# Editing a nanobody against WDR55

The nanobody considered here covers a surface of Arabidopsis thaliana WD repeat-containing protein 55 (WDR55) made mostly of loops and strands, with a short stretch of helix. All structures are computed, and each outcome reflects how a prediction model scores the interface, with nothing measured.

Target sequence: MEIDLGANAFGIDFHPSTNLVAAGLIDGHLHLYRYDSDSSLVRERKVRAHKESCRAVRFIDDGQRIVTASADCSILATDVETGAQVAHLENAHEDAVNTLINVTETTIASGDDKGCVKIWDTRQRSCSHEFNAHEDYISGMTFASDSMKLVVTSGDGTLSVCNLRTSKVQSQSEFSEDELLSVVIMKNGRKVICGTQNGTLLLYSWGFFKDCSDRFVDLAPNSVDALLKLDEDRLITGCDNGIISLVGILPNRIIQPIGSHDYPIEDLALSHDKKFLGSTAHDSMLKLWNLEEILEGSNVNSGNASGAAEDSDSDNDGMDLDNDPSKSSKGSKRKTKSKANTLNATNNFFADL

Starting nanobody: DVQLVESGGGLVQPGGSLRLSCAASGFTFSKYRVGWFRQAPGKEREFIGAISYSGGKTYYAVSEKGRFTISRDNSKNTLYLQMNSLRPEDTAVYYCAAQKRYFSGYPYEYDYWGQGTLVTVSS

Folding the sequences together gives this model.
Amino acid sequence: MEIDLGANAFGIDFHPSTNLVAAGLIDGHLHLYRYDSDSSLVRERKVRAHKESCRAVRFIDDGQRIVTASADCSILATDVETGAQVAHLENAHEDAVNTLINVTETTIASGDDKGCVKIWDTRQRSCSHEFNAHEDYISGMTFASDSMKLVVTSGDGTLSVCNLRTSKVQSQSEFSEDELLSVVIMKNGRKVICGTQNGTLLLYSWGFFKDCSDRFVDLAPNSVDALLKLDEDRLITGCDNGIISLVGILPNRIIQPIGSHDYPIEDLALSHDKKFLGSTAHDSMLKLWNLEEILEGSNVNSGNASGAAEDSDSDNDGMDLDNDPSKSSKGSKRKTKSKANTLNATNNFFADL
Amino acid sequence: DVQLVESGGGLVQPGGSLRLSCAASGFTFSKYRVGWFRQAPGKEREFIGAISYSGGKTYYAVSEKGRFTISRDNSKNTLYLQMNSLRPEDTAVYYCAAQKRYFSGYPYEYDYWGQGTLVTVSS
């Protein structure tokens, strides 16, 4: 199911217990949509949250409030039921705020375009920690609650580990020779997976962050702008060719496609019950994918199985599948160049200024 | 009005050098990632390299590493491309582009584009 937002969305988040999804838009608006299993997707609320693009959105307080972060350097909290502003942290950062994540029940983390990371207490509405490990934009963050450590990726090509108990940057990787765009923790906390601009996944072993321990090089030759953990062995990738894929980690393989946009993927999120995947892209679209049907239906279609090209039980165990995804190597670059450029440049500018 | 204006293109002999400039206006240049692309006749637009907000990090396409240098001067709202050891296959229209949030080598992820400047490498 899908809806035209009327402008590009940067951030997406699902309500923790109800069928509500929030999107932060390039024009500074916050949209709330209600959905159901019958493919109904209806705008419940529209809020002019920020003067510039709304870059990130997160539900807090058991879904009673939404925190938004913006290119105008501010962080805003909005009451979900009324749409009223609850708190406004003008100049929360010195630069555009790109990312938000939930850390604990009462804390969130924010990252800006210059590499500053701040931790906020949502009840006191104050900054409790600040980390300045990076020299370029913060691209992704993920939290290891067992150790109270925040893993941060940056366009400076490094990953850092910030210890919230000690308020210290505990580790920082060497330069990876590419921008790190996205991050998840997998394998029960043993692996940290980063998406890169060149389409490789870098795999770091927990506690050994100087250099990656493995690489997944045969994803499509496109940046991996979004990563989303599905379980301890599988993640979902969103790439700048608009393709959304289910991917296995150790063994490293592309399991199956999930969906697509005609334009680069901007953000991914899972519904509270993990039945729906939400995706946004540079096409002004919000799409909800029914994961239960797609994953089950794909197995049924592969039960055409007498001739199917992919057999997940035998081929996925083989090392040759890790290298076989070159099937799109020739054609993928030609598809992308004309229409996307025109639409992106023209449609998005006026929303911010 | 947002503008990116490339200059410094022209005819150059093989083995020669050129320095391209891209002047930016109508937006806060220092808050954008900026990059260079090129398009040869009959080919797809190709990523050359990009530079972070502050200029502290530069990223190059593998094929261009070592010959081209990207720099920026935020006080002048200008992006530069120094090209050395030019070859006939470097003949293309060169574009500068800017984006606010994400770094990418793909053209469709950039918000603003220049009109391009022609570089011809021929004896």

Numbering runs sequentially along each chain, without an antibody scheme. Each round edits the parent, the best nanobody so far.

## Round 1: S52->T + S54->T

What happens when two CDR2 serines become threonines, in a parent that has no reliable placement on the target?

Predicted binding stays equally poor, and the edits are dropped. The added methyl groups leave the placement unresolved.

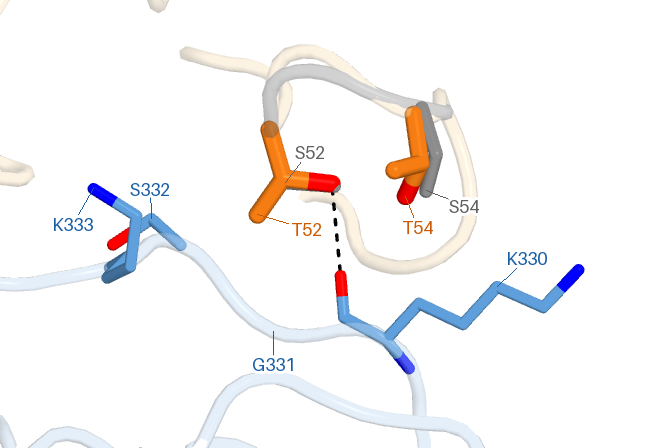
S52->T + S54->T near target K330 to K333, with the old binder overlaid on the new pose, old side chains gray, new ones orange and target residues blue. Here and below, any dashes link polar atoms that lie close in one sampled model; the description keeps to bonds found in a majority of the models.

## Round 2: K31->R + K57->S + P107->T

What about one edit in each CDR, at positions with no dependable contacts?

The variant ties with the parent by the score and is set aside. Its position is too uncertain to interpret.

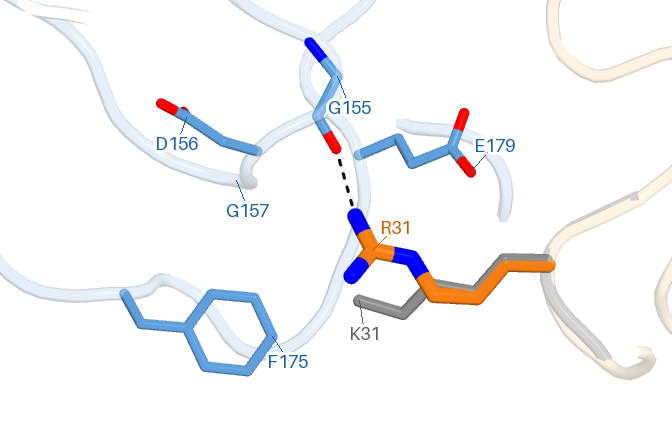
K31->R near target D156, F175 and E179, with the old binder overlaid on the new pose.

## Round 3: R33->W

How does the nanobody fare when CDR1's R33, with no established partner, becomes a large aromatic?

Predicted affinity is unchanged. Tryptophan alone does not settle the pose, and the parent stays.

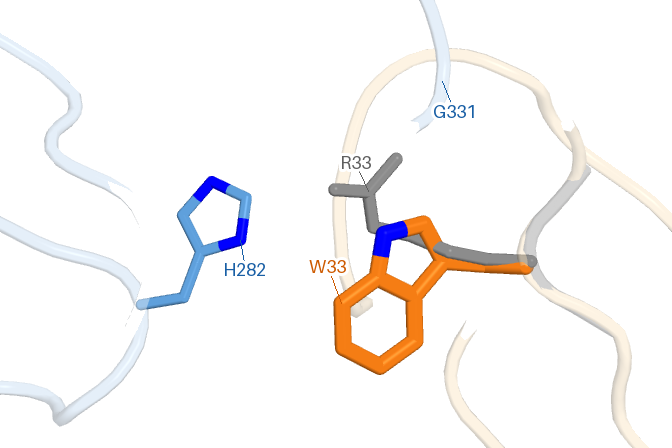
R33->W near target H282 and G331, with the old binder overlaid on the new pose.

## Round 4: K100->Y + Y108->R + E109->K

What follows from redistributing charge along the still unplaced CDR3?

The result is expected to bind just as poorly and is discarded. No trustworthy interface emerges.

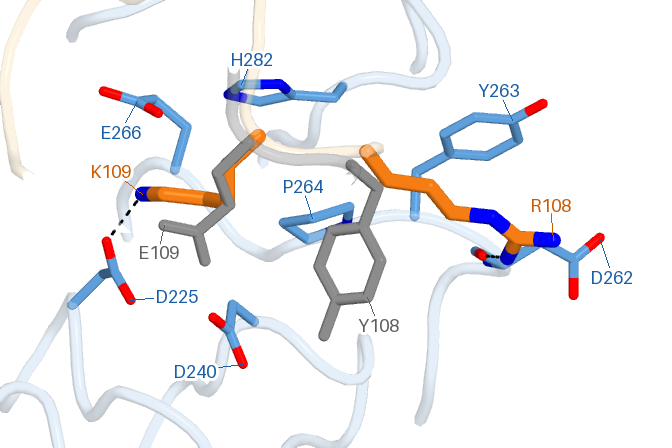
Y108->R + E109->K near target D225, D240, D262 and E266.

## Round 5: R33->W + K57->S + K100->R

What if two earlier edits join an arginine in CDR3, all replacing residues without defined contacts?

Predicted affinity increases greatly, and this becomes the parent. W33 rests against target D240 and P264, while S57 hydrogen-bonds to target N222 and D240. R100 forms salt bridges with target D136 and E179 and lies against Y137.

Arginine's broad charged group plausibly suits this acidic patch. Still, K100->R is never tried alone, and the other two edits bring no earlier gain, so credit belongs to the combination.

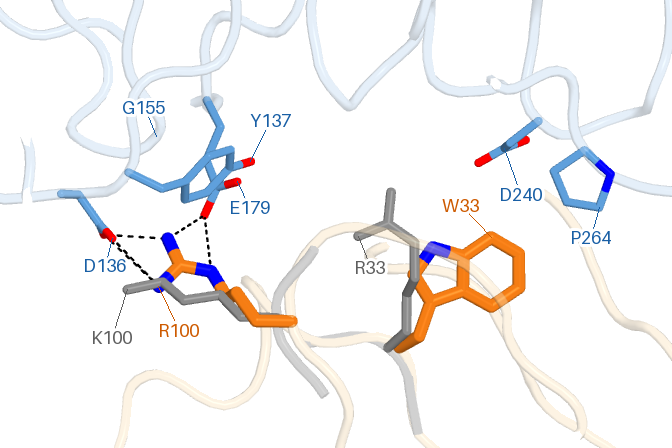
K100->R + R33->W with target D136, Y137, E179, D240 and P264, the old binder overlaid on the new pose.

## Round 6: W33->Y + G56->N + R101->L

Binder W33 meets target D240 and P264, and the G56 backbone hydrogen-bonds to target N222. Binder R101 pairs with target D113 and touches N98 and Y137, close to the like-charged R55. What does replacing all three do?

It is predicted to weaken binding sharply, so the parent stays. The pose becomes unreliable, perhaps through the smaller ring, the lost glycine flexibility or the missing salt bridge.

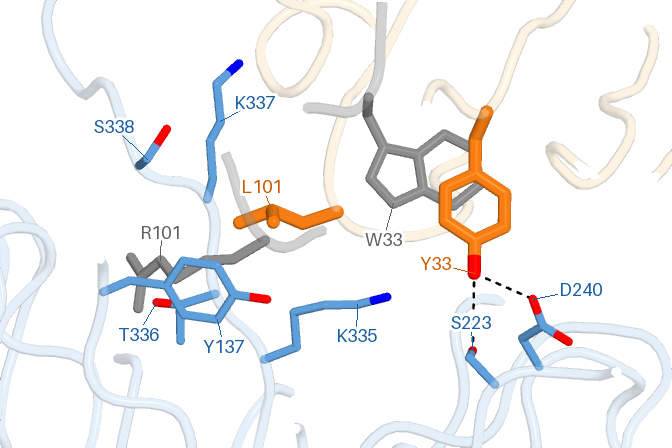
R101->L + W33->Y near target Y137, S223 and D240.

## Round 7: S30->N

CDR1's S30 hydrogen-bonds through its backbone to target Q197. Does its side chain matter?

The asparagine variant is expected to be a weaker binder and is dropped. N30 holds no steady contact, and the shifted pose loses the bond from binder G56 to target N222. Binder K31 moves from target E179 to E177 and D178. The smaller serine may better support the loop's shape.

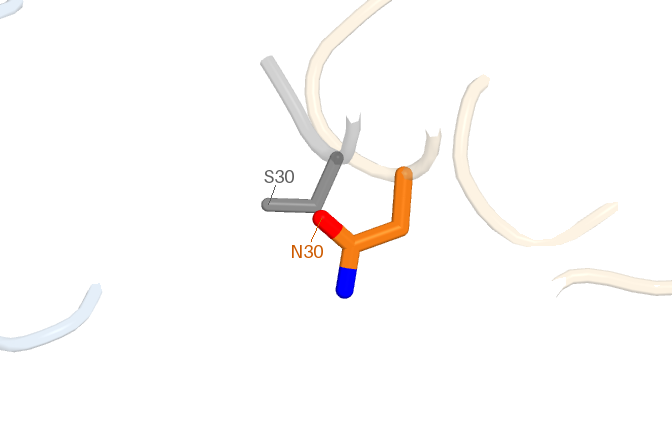
S30->N, with no target residue close enough to draw.

## Round 8: K31->R + W33->Y + P107->T

Binder K31 lies against target E179, W33 covers target D240 and P264, and CDR3's P107 has no regular partner. How do these replacements fare?

Predicted affinity decreases steeply, no dependable pose remains, and the parent is kept. W33->Y also features in round 6, which suggests that tryptophan's larger ring matters, though neither round isolates it.

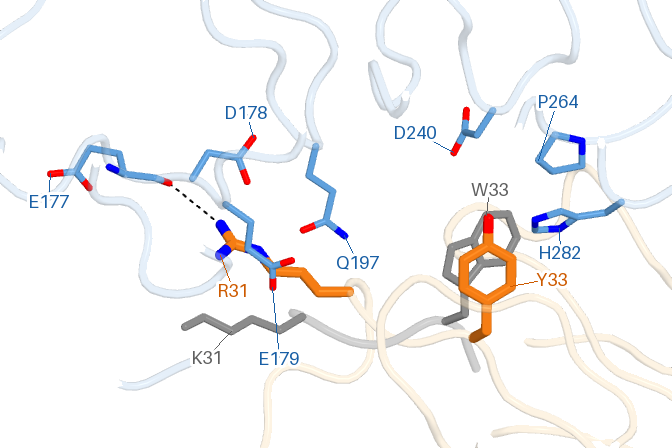
K31->R + W33->Y near target E179, Q197, D240 and P264.

## Round 9: Y53->R + E109->Y

CDR2's Y53 touches target Q197 and S223, and CDR3's E109 touches target I26. What do arginine and tyrosine bring?

Predicted binding is about the same, so neither is kept. R53 still meets target Q197, hydrogen-bonds to S223 and forms salt bridges with D225 and D240. Y109 contacts target F10 and I26. The pose also shifts, costing hydrogen bonds from binder G56 and S57, which may offset the gains.

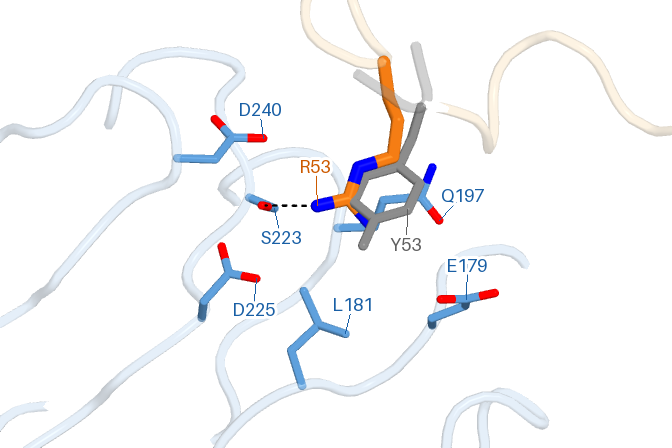
Y53->R with target Q197, S223, D225 and D240.

## Round 10: S104->I + E109->Y

CDR3's S104 only grazes target H282, while E109 sits against target I26. What if both become more hydrophobic?

The pair is predicted to strengthen binding greatly and is carried forward. I104 nestles against target Y263 and P264, and Y109 against target F10 and I26. As the pose adjusts, binder S54 bonds to the backbone of target P221.

Better nonpolar packing is the likely reason. Round 9 points toward S104->I as the main contributor, but Y53->R could have masked a benefit from E109->Y there.

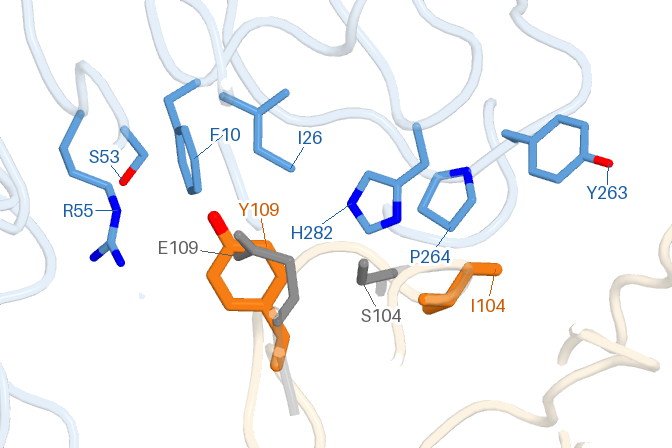
E109->Y + S104->I with target F10, I26, Y263 and P264.

## Round 11: Y53->N + S54->A + S57->H + Y106->I

Binder Y53 contacts target Q197 and S223, the two serines hydrogen-bond to target P221 and N222, and CDR3's Y106 touches target I26. What happens when all four change?

The variant is far inferior by the score, cannot be placed reliably and is dropped. Losing the serine hydroxyls and both tyrosine rings could remove hydrogen bonds and packing together.

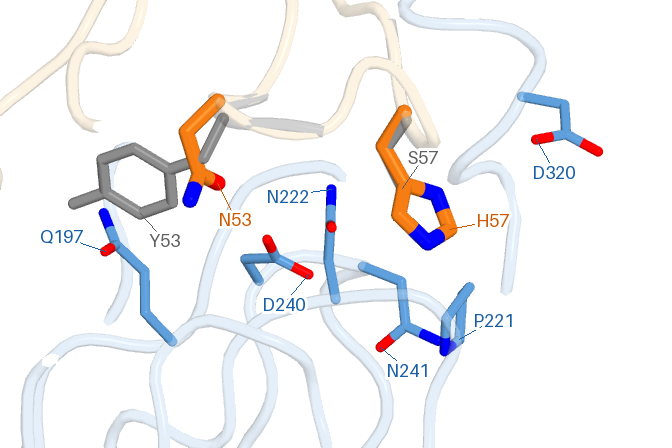
S57->H + Y53->N near target Q197, N222 and N241, with the old binder overlaid on the new pose.

## Round 12: Y59->V + R101->Y + Y102->Q + F103->P + I104->Q

CDR2's Y59 bonds to the target backbone at D240 and N241 and, like binder I104, meets target Y263 and P264. In CDR3, R101 pairs with target D113, Y102 bonds to target R55 and D113, and F103 lies among target F10, I26 and H282. What comes of replacing all five?

A much weaker binder is expected, and the parent stands. The pose is lost, probably because so much aromatic and polar contact goes at once. Proline may also distort the loop.

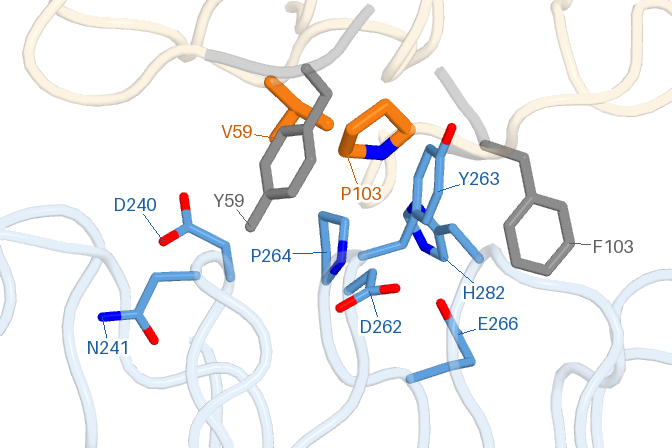
Y59->V + F103->P near target D240, Y263, P264 and H282.

## Round 13: G35->S + Y53->R + S54->N + G55->S + Y108->S

Binder Y53 touches target Q197 and S223, S54 bonds to target P221, Y108 skims target E52, and neither glycine has a steady partner. How does this set compare?

It is slightly superior by the score and becomes the parent. R53 rests on target Q197 without the salt bridges of round 9. N54, S55 and S108 make only glancing contacts, and S35 makes no lasting one. The shifted pose also separates binder I104 from target P264, so the contacts do not explain the small gain.

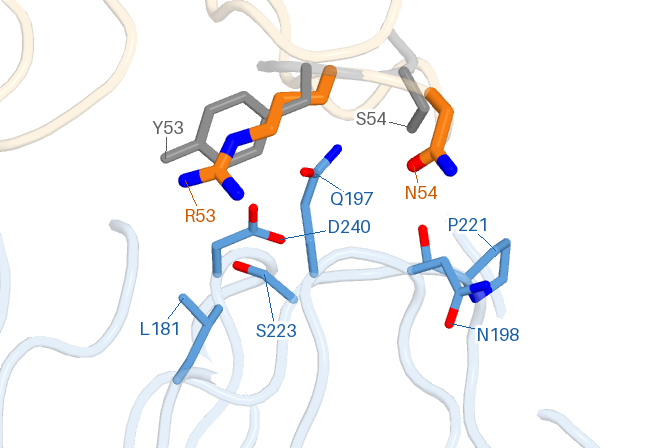
Y53->R + S54->N near target Q197, N198 and P221.

## Round 14: V62->D

Framework V62 lies against target T342 and N344, with a backbone hydrogen bond to L343. What does a negative charge do here?

Predicted affinity holds roughly level, and valine stays. D62 loses those contacts, but the pose moves, and new hydrogen bonds from binder K31 and T58 to target Q197 and D317 may compensate.

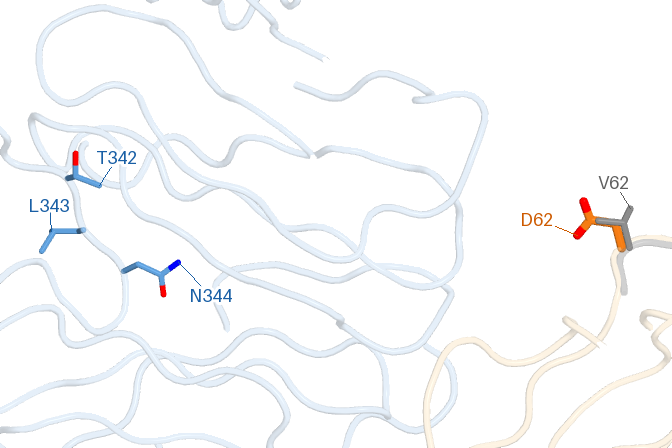
V62->D with target T342, L343 and N344.

## The resulting design

The best design is that of round 13, which also carries the edits of rounds 5 and 10. It has a confidently modelled interface and is expected to bind far more strongly than the start.

Final nanobody: DVQLVESGGGLVQPGGSLRLSCAASGFTFSKYWVSWFRQAPGKEREFIGAISRNSGSTYYAVSEKGRFTISRDNSKNTLYLQMNSLRPEDTAVYYCAAQRRYFIGYPSYYDYWGQGTLVTVSS

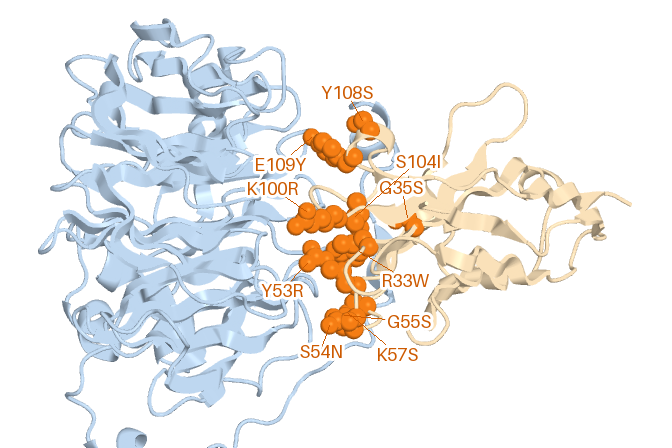
The final complex, with the target pale blue, the binder pale orange and side chains that differ from the start as orange spheres.

## What does this target want from a binder?

The predictions favor a CDR3 that combines positive charge with aromatic rings. Binder R100 and R101 pair with target D136, E179 and D113, while binder Y102, F103, Y106 and Y109 cover the patch around target F10 and I26. Hydrophobic I104 arrives with a large predicted gain and ends up beside target H282.

Elsewhere, they favor tryptophan at binder position 33 against target D240 and P264, a small hydroxyl at 57 for target N222, and tyrosine at 59 against target Y263. Binder T58, Y60 and V62 pair backbones with the target between K339 and L343, although position 62 tolerates aspartate. Position 53 accepts tyrosine or arginine.

The predictions argue against asparagine at binder position 30, and against sets of edits that shrink W33, remove the charge of R101, or strip several contacting rings and hydroxyls together. Most of these preferences come from combined edits, so they are firmer for groups of residues than for any single one.